# A nanobody against a GIY-YIG domain-containing protein

The surface this nanobody covers on its target, a GIY-YIG domain-containing protein, centres on a short beta strand flanked by helices and loops. It mixes leucine, valine and proline with a few aromatic and charged side chains. Every structure and every verdict on binding here is computed, not measured.

Target sequence: MNWLVYLIRCSDGTLYTGITTDIERRLREHATGKGAKYFRGRQPVELLYLEEGHDRSSASKREIAIKRLRRTEKDLLPASTSNSLSRPDFALSWSPLLREVAVRQDPAATAP

Starting nanobody: QVQLVESGGGLVQPGGSLRLSCVDSRSTYTYKSMNWYRQAPGKERELVAALTSGGTTNYADSVKGRFTISRDNAKNTVYLQMRDLKPEDTAVYYCNLERKYGLVPDPWGQGTQVTVSS

Folding the sequences together gives this model.
């Protein structure tokens, strides 16, 4: 089965590790309050890591292993060769829909 | 947390030059483009220059031939070299990283003021 292991940077700077069979659906769930309780009060900001080639059991074991890493070790995962996001031929159908959950920000400090 | 810091602005006479810098203090592995925007008083923010991860550049018509965007990967720094500056270039300049797998837009930094006046 095509289970994925993923790592997300959150709005508070923390990192969230999870598994899923459909990364776009799961990220939308997290962003709209239908996902993990961890995202009550946090926004998913950036998908940093995606690891393919798992079944449910191996994905669960990998998730646990990643959660046990020190933050400095987790910070190395985006550059690793196991990260599908870093391959030049890899593409997700990431749409403006995920960007549409972004809140407007005041982009400039008021000029004095 | 803001991770992009703009610098290099200042007061310059017409015809002068400035080089703006934008430092990304975090490594960014998967980006779509690195961009410079500007906002003059009373105007909307506008894209000035963009550099894609593939090396393609794009410029606003008003700055073509005068501004050059570049990146020094060793320093994690994006530059905007501005030459032949005109009063119309007066604005706060912002850099922005468009992430390939970003789920929300990055927040804007404080920017750097460029003032072209004699």
């Amino acid at each position: 089965m095509n289970w994925l292991v993923y790592l997300i940077r959150c709005s508070d700077g923390t990192l969230y590790t999870g598994i899923t069979t459909d990364i776009e659906r799961r990220l939308r769930e997290h962003a709209t309050g239908k996902g993990a309780k961890y995202f009550r009060g946090r926004q998913p900001v950036e998908l940093l890591y995606l690891e393919e080639g798992h079944d449910r059991s191996s994905a669960s074991k990998r998730e646990i292993a990643i959660k046990r890493l020190r933050r400095t070790e987790k910070d190395l995962l985006p550059a690793s060769t196991s990260n599908s996001l870093s391959r030049p031929d890899f593409a997700l159908s990431w749409s403006p829909l995920l960007r549409e959950v972004a809140v407007r920000q005041d982009p400039a400090a008021t000029a004095p | 947390q803001v991770q992009l810091v703009e610098s290099g602005g200042g007061l310059v006479q017409p015809g002068g030059s400035l080089r703006l810098s934008c430092v990304d203090s975090r490594s960014t592995y998967t980006y779509k483009s690195m961009n410079w925007y500007r906002q003059a008083p009373g105007k909307e923010r506008e894209l000035v220059a963009a550099l894609t991860s593939g090396g393609t550049t794009n410029y606003a018509d008003s700055v073509k031939g005068r501004f050059t965007i570049s990146r020094d990967n060793a320093k994690n720094t994006v530059y905007l070299q501005m030459r032949d500056l005109k009063p119309e270039d007066t604005a706060v300049y912002y850099c922005n990283l468009e992430r390939k797998y970003g789920l929300v837009p990055d927040p804007w930094g404080q920017g750097t003021q460029v003032t072209v006046s004699s």

Numbering is sequential along each chain, without an antibody scheme. At the start, the binder's CDR3 lies along the strand, with Tyr101 and Leu103 making backbone hydrogen bonds to target Leu47 and Val45. Each candidate is built on the current lead and compared with it.

## R26K

The R26K variant is predicted to bind about as strongly as the starting design. Binder Arg26, in CDR1, only grazes target Arg9, and the lysine has no persistent contact in a shifted pose. Exchanging one positive side chain for another at this marginal position seems to matter little, and the starting design remains the current lead.

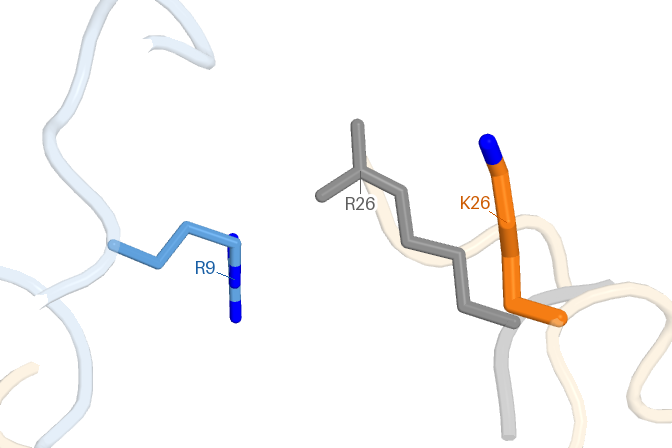
R26K beside target Arg9, with the old side chain gray, the new one orange and target residues blue. The close-ups each come from a single predicted structure, whose polar contacts are dashed; the text goes by what most predictions agree on, which may be fewer bonds.

## G102Y

If the binder takes on G102Y, its engagement with the target is expected to be severely impaired. Binder Gly102 brushes target Val45 and Glu46, and with tyrosine there the complex cannot be placed reliably. The glycine sits between the two residues that pair with the strand, so I suspect there is no room for a ring, or the loop needs glycine's backbone freedom. Gly102 stays.

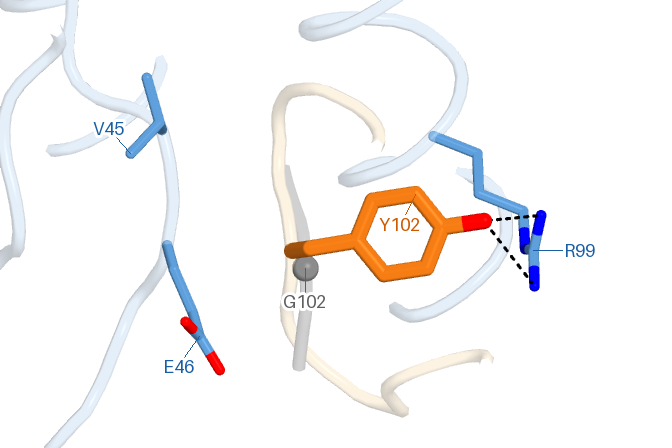
G102Y with target Val45, Glu46 and Arg99.

## Y29M/R99Y

With Y29M/R99Y, predicted binding deteriorates sharply. In the current lead, CDR1 Tyr29 rests against target Pro78 and Ala79, while CDR3 Arg99 forms a salt bridge with target Glu46, despite the like charge of target Arg9 nearby. The candidate gives up both a ring against proline and a charge pair, and has no dependable pose. Either loss could be responsible, and neither replacement is kept.

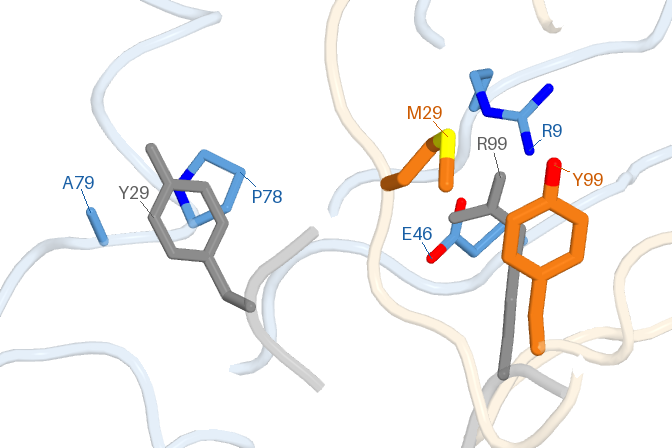
Y29M/R99Y with target Arg9, Glu46, Pro78 and Ala79.

## Y29F/E98D/L103A

The Y29F/E98D/L103A variant is predicted to bind far less strongly, and its position on the target is uncertain. Binder Leu103 normally nestles among target Leu27, Pro44, Val45, Glu46, Trp94 and Leu98, a largely hydrophobic pocket that alanine could hardly fill. That is my main suspect, since Tyr29 loses only its hydroxyl and binder Glu98 has no lasting contact, but the effects cannot be separated. The lead is unchanged.

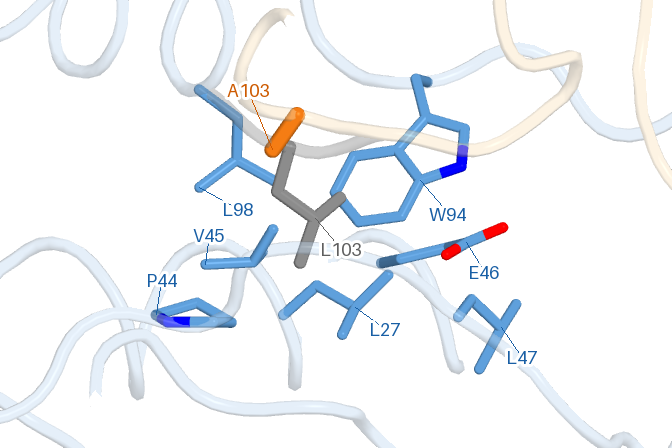
L103A with target Leu27, Pro44, Val45, Trp94 and Leu98.

## L103E

L103E on its own is expected to weaken engagement drastically. No reliable pose emerges, but this time the outcome belongs to one position. Glutamate would bring a carboxylate into the leucine's nonpolar surroundings, close to the negative charge of target Glu46. Burying that charge is presumably costly, and the lead keeps Leu103.

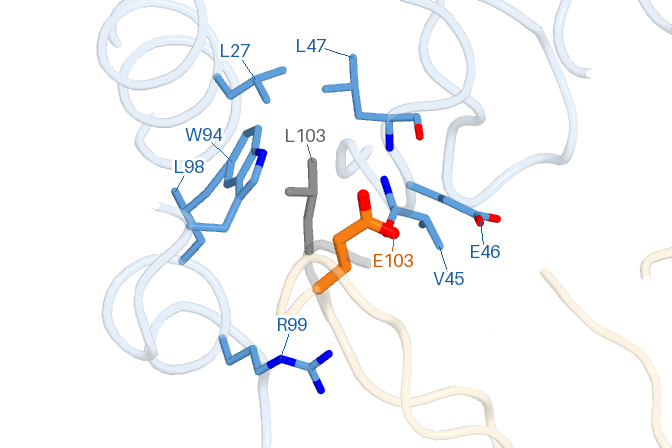
L103E overlaid on the earlier pose, with target Leu27, Val45, Glu46 and Trp94.

## Y29F/Y101G/L103T

For Y29F/Y101G/L103T, computed binding falls below that of the current lead, and the pose is again uncertain. Binder Tyr101 ordinarily lies against target Leu47, Leu85 and Leu92. Glycine removes that whole side chain, while threonine offers the neighbouring pocket something smaller and more polar than Leu103. Both plausibly cost hydrophobic burial, though Y29F may contribute too. The candidate is set aside.

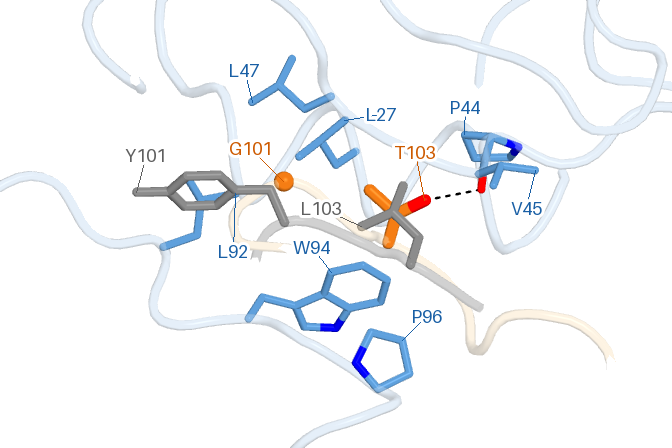
Y101G/L103T with target Leu27, Val45, Leu47, Leu92 and Trp94.

## R26Y/S33R

The R26Y/S33R variant is predicted to bind more strongly. Where binder Arg26 only skimmed target Arg9, Tyr26 now settles against it. An aromatic ring is a natural partner for arginine, and it removes a like charge that lysine retained. Binder position 33 has no stable contact as either serine or arginine, so the tyrosine is the likelier cause, although it is not tested alone. Both replacements enter the current lead.

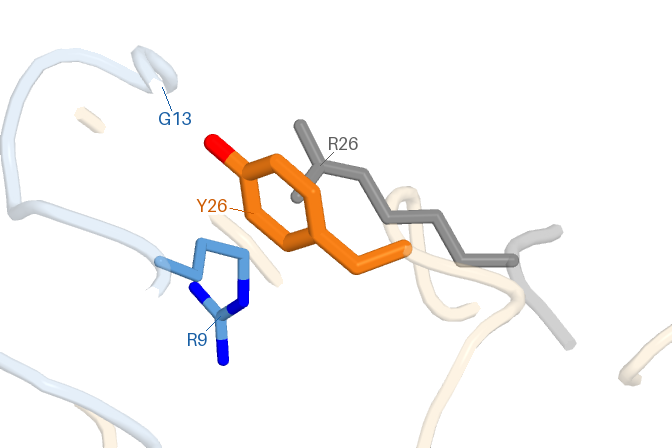
R26Y with target Arg9 and Gly13.

## Y101H/V104Q

Should the binder take on Y101H/V104Q, its modelled engagement is greatly impaired. In this lead, Tyr101 touches target Trp94 as well as the leucine cluster, and binder Val104 leans on target Val45. Both replacements put more polar side chains against greasy surfaces, which may explain why no trustworthy pose is found. Neither is carried forward.

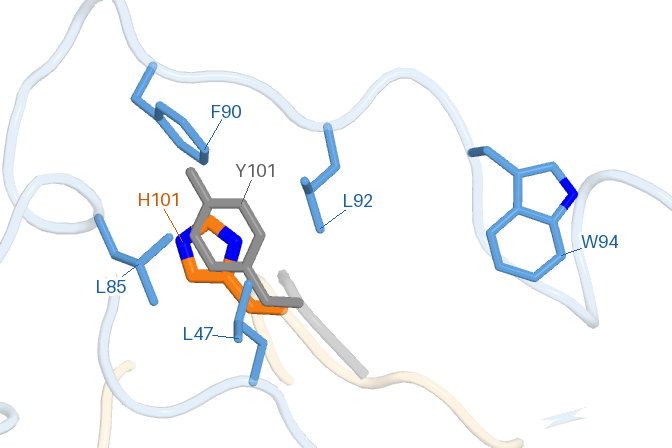
Y101H with target Leu47, Leu85, Phe90, Leu92 and Trp94.

## Y26F/Y101R

Y26F/Y101R brings a steep drop in predicted binding and leaves the pose unresolved. Phenylalanine at binder position 26 still offers a ring to target Arg9, so it looks the milder change. Arginine at 101 would put a flexible, charged side chain among the target leucines, which I would expect to be harder to accommodate. The lead keeps both tyrosines.

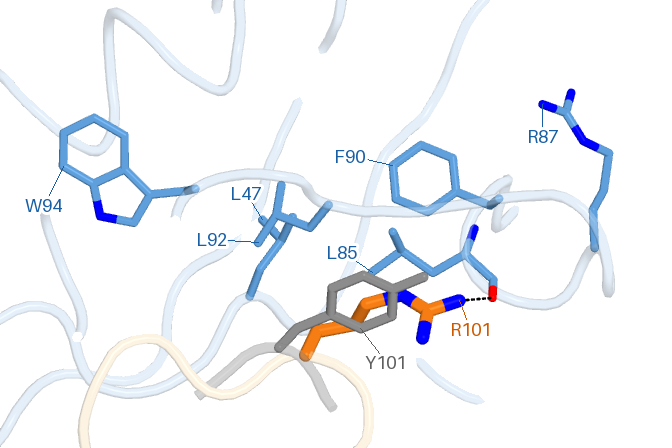
Y101R with target Leu47, Leu85, Arg87, Leu92 and Trp94.

## T30F/P105V

The T30F/P105V variant is predicted to bind more tightly than the current lead. CDR1 Thr30 makes only glancing contact with target Glu46, whereas Phe30 lies against target Leu85 and Ser86. Binder position 105 stays marginal, moving from the fringe of target Ala102 and Gln105 to that of target Val103.

As the pose shifts, binder Tyr29 and Tyr101 gain hydrogen bonds to the backbone of target Asp75 and Leu85, respectively, while framework Trp108 leaves target Pro107. The new ring offers the clearest explanation, though removing a proline could also let CDR3 adjust. This pair joins the lead.

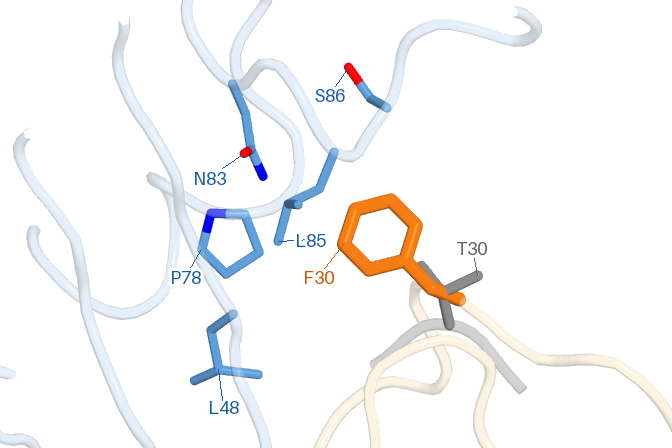
T30F with target Leu48, Pro78, Asn83, Leu85 and Ser86.

## T28I/Y31F/K100R

With T28I/Y31F/K100R, engagement is expected to be enhanced. Binder Lys100 has no steady partner, but Arg100 hydrogen-bonds to the backbone of target Pro88 and Phe90; its guanidinium is well suited to reaching several carbonyls at once. Binder positions 28 and 31 make no lasting contact before or after, though they may shape CDR1.

In the adjusted pose, binder Tyr29 reaches target Leu48, Phe30 reaches target Pro78, and Tyr101 bonds to the backbone of target Phe90. The credit cannot be divided, and all three replacements go into the lead.

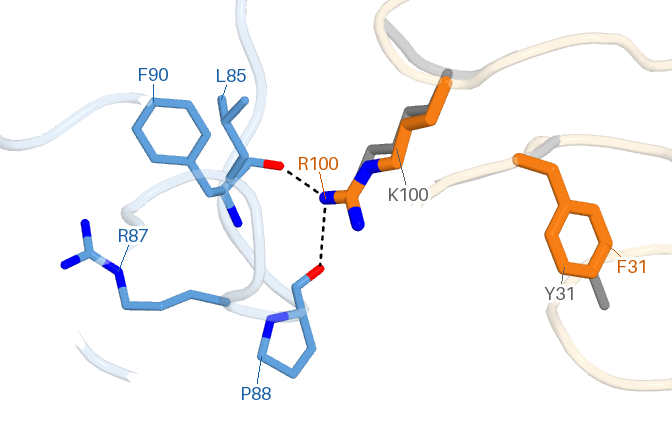
Y31F/K100R with target Leu85, Arg87, Pro88 and Phe90.

## Y29R/F30I

Under Y29R/F30I, modelled binding deteriorates badly. Binder Arg29 contacts target Ala79, giving up the tyrosine's hold on target Leu48, Pro78 and the Asp75 backbone. Ile30 merely brushes the area around target Leu85 and Ser86. The pose moves, and binder Tyr101 loses its hydrogen bond to target Leu85 and its packing against target Phe90. The CDR1 rings appear to help seat CDR3 as well, and the lead retains them.

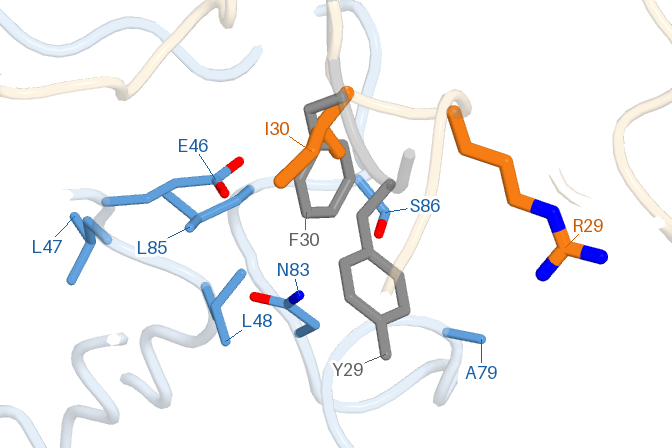
Y29R/F30I with target Leu48, Ala79, Leu85 and Ser86.

## F30T/V105P

The F30T/V105P variant, which restores two starting residues, is predicted to bind much less strongly. Binder Thr30 finds a hydrogen bond to target Glu46 but gives up the ring's contacts with target Pro78, Leu85 and Ser86. Pro105 only skims the target, where Val105 has no firm contact. With the shift in pose, binder Tyr29 and Tyr101 lose their bonds to the backbone of target Asp75 and Phe90. The new polar contact seems poor compensation, so Phe30 and Val105 stay, still untested separately.

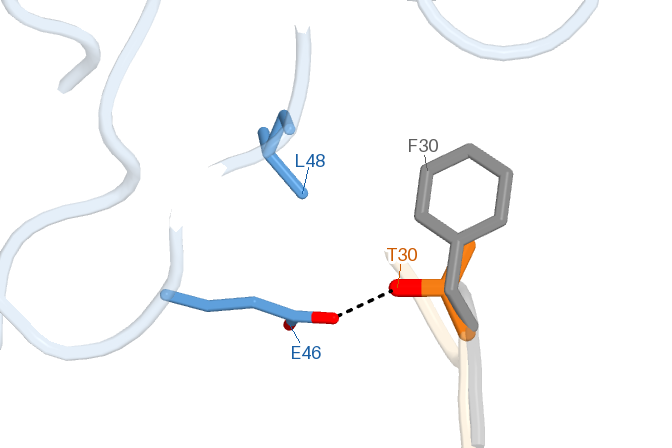
F30T with target Glu46 and Leu48, the old binder overlaid on the new pose.

## L103V/P107S

If the binder adopts L103V/P107S, its engagement is expected to be much weaker. Binder Val103 keeps the backbone bond to target Val45 and still touches Pro44, but loses the packing against target Leu27, Val45 and Glu46. Ser107 drops the proline's faint contact with target Gln105. The pose shifts too, taking binder Phe30 off target Pro78 and breaking the bond from Tyr101 to target Phe90. Valine seems too short for the pocket, although the serine may share the blame. The lead stands.

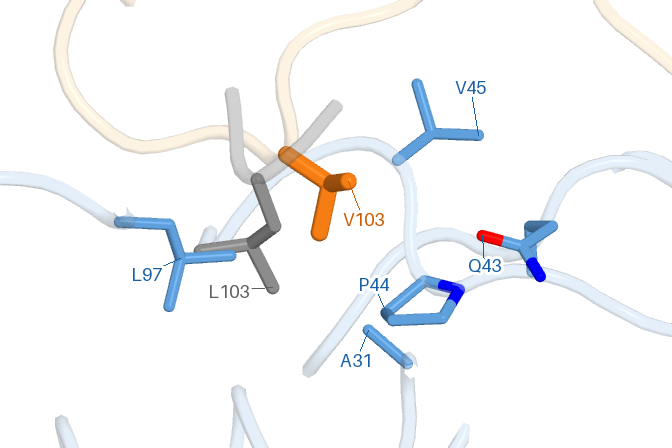
L103V with target Ala31, Pro44, Val45 and Leu97, the old binder overlaid on the new pose.

## R100W/L103W

R100W/L103W sends predicted binding far below the current lead, with no convincing pose. Tryptophan at binder position 100 could not easily reproduce the arginine's bonds to the target backbone at Pro88 and Phe90. At 103 it is hydrophobic but may be too broad for the space between target Leu27 and Val45. Either could account for the result, and both are discarded.

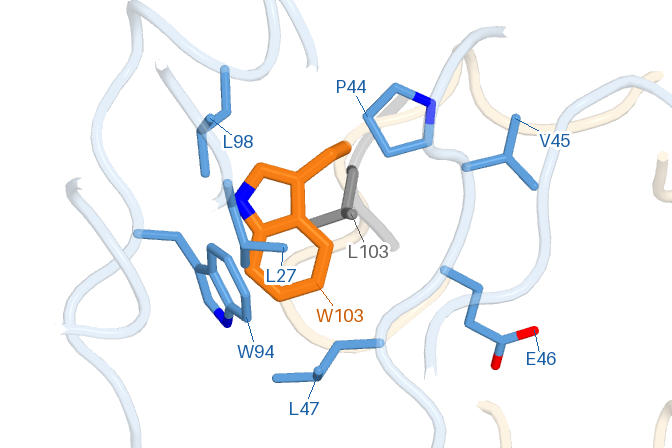
L103W overlaid on the earlier pose, with target Leu27, Pro44, Val45 and Trp94.

## Y29Q/R99G/P107S

The Y29Q/R99G/P107S variant is predicted to bind far more weakly, and it cannot be placed with confidence. Glutamine lacks the ring that binder Tyr29 lays against target Leu48 and Pro78, and glycine abolishes the salt bridge from binder Arg99 to target Glu46. Adding a glycine at 99 and removing the proline at 107 may also loosen CDR3. With these effects entangled, no single cause stands out, and the lead is unchanged.

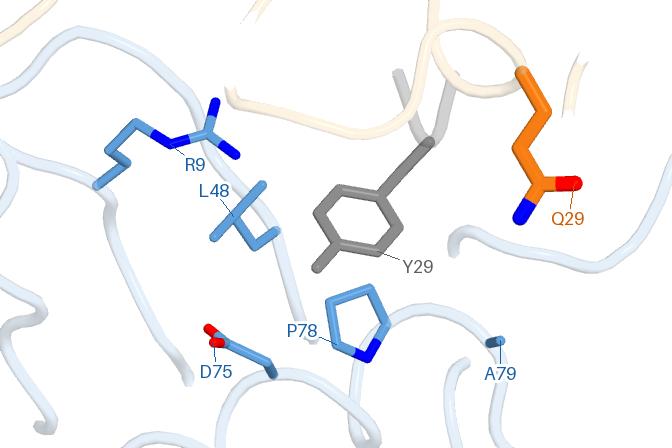
Y29Q overlaid on the earlier pose, with target Leu48, Asp75, Pro78 and Ala79.

## Y29L/L103H/V104Q

With Y29L/L103H/V104Q, engagement is expected to be heavily impaired, and the pose is undetermined. Leucine at binder position 29 has no hydroxyl to offer the backbone of target Asp75. Histidine and glutamine, meanwhile, make both nonpolar CDR3 contacts around target Val45 more polar. Any of these could hurt, and none is retained.

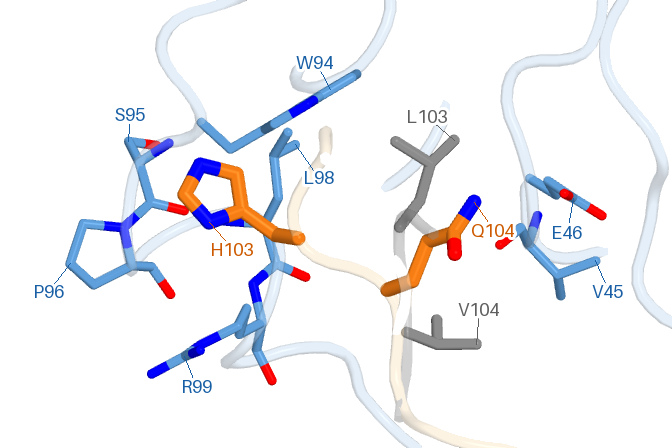
L103H/V104Q overlaid on the earlier pose, with target Val45, Glu46, Trp94 and Leu98.

## Y101S/L103V

For Y101S/L103V, computed binding drops a long way and no secure pose remains. Serine cannot cover target Leu47, Leu85 and Phe90 as binder Tyr101 does, and is probably too short to inherit its hydrogen bonds to the Leu85 and Phe90 backbone. Valine again shortens the side chain at 103. Trimming both residues that pair with the strand presumably leaves too little burial, so the lead keeps them.

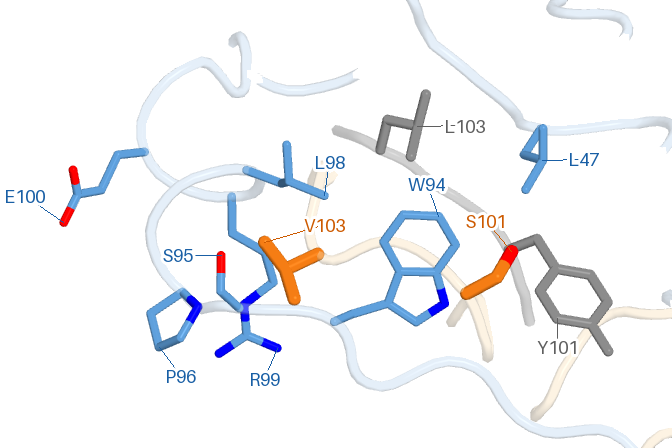
Y101S/L103V overlaid on the earlier pose, with target Leu47, Trp94, Pro96 and Leu98.

## L103I

The L103I variant is predicted to bind more strongly. Binder Ile103 preserves the leucine's contacts with target Leu27, Pro44, Val45 and Glu46, and adds target Ile8, Leu47 and Trp94. Its backbone still bonds to target Val45 and now also to Leu97 and Trp94. Isoleucine has leucine's volume but branches at the beta carbon, which favors an extended backbone. Valine shares that branch, so I infer that size and shape matter together.

The pose shifts, bringing framework Val2 against target Ser11 with a backbone hydrogen bond, and binder Arg99 against target Val45. Binder Val104 leaves Val45, and Tyr101 loses its bond to target Phe90. This candidate becomes the current lead.

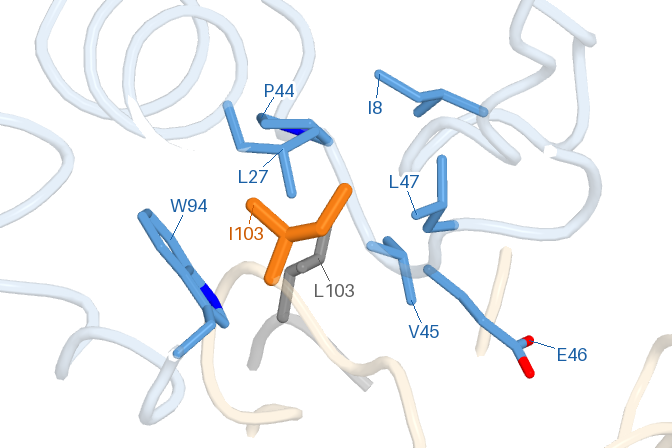
L103I with target Ile8, Leu27, Pro44, Val45, Glu46, Leu47 and Trp94.

## The resulting design

The best design overall carries R26Y/T28I/T30F/Y31F/S33R/K100R/L103I/P105V. It is predicted to bind far more strongly than the start, with a confidently modelled interface.

Final nanobody: QVQLVESGGGLVQPGGSLRLSCVDSYSIYFFKRMNWYRQAPGKERELVAALTSGGTTNYADSVKGRFTISRDNAKNTVYLQMRDLKPEDTAVYYCNLERRYGIVVDPWGQGTQVTVSS

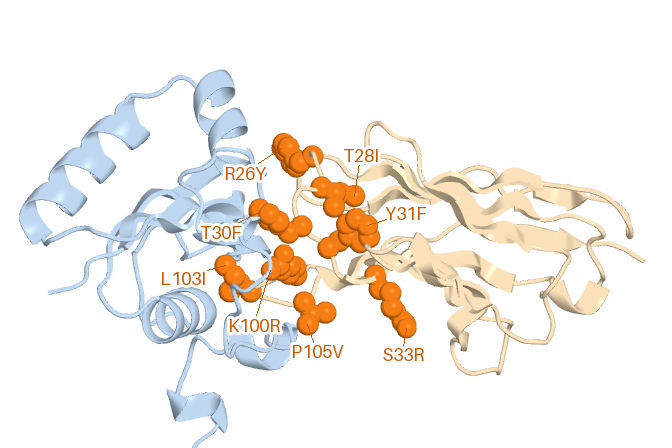
The whole final complex, with the target pale blue, the binder pale orange and side chains that differ from the start as orange spheres.

## What this target wants from a binder

The predictions favor a CDR3 that pairs its backbone with the target from Pro44 to Leu47, and with target Leu97 through binder Val105. Binder position 103 does best with a medium-sized aliphatic side chain, isoleucine ahead of leucine. Beside it, the models favor glycine at 102, tyrosine at 101 over the target's leucine cluster, and nonpolar valine at 104. Binder Arg99 supplies the salt bridge to target Glu46, and Arg100 bonds to the backbone of the target loop around Phe90.

In CDR1, the predictions favor aromatic rings: Tyr26 against target Arg9, Tyr29 against target Leu48 and Pro78, and Phe30 against target Pro78, Leu85 and Ser86.

The clearest things to avoid are a bulky ring at binder position 102 and a negative charge at 103, each of which sharply lowers predicted binding on its own. Small, polar or oversized residues at 103, loss of the rings at 29, 30 or 101, and loss of the arginines at 99 or 100 also look unfavorable, though that evidence comes from combined replacements.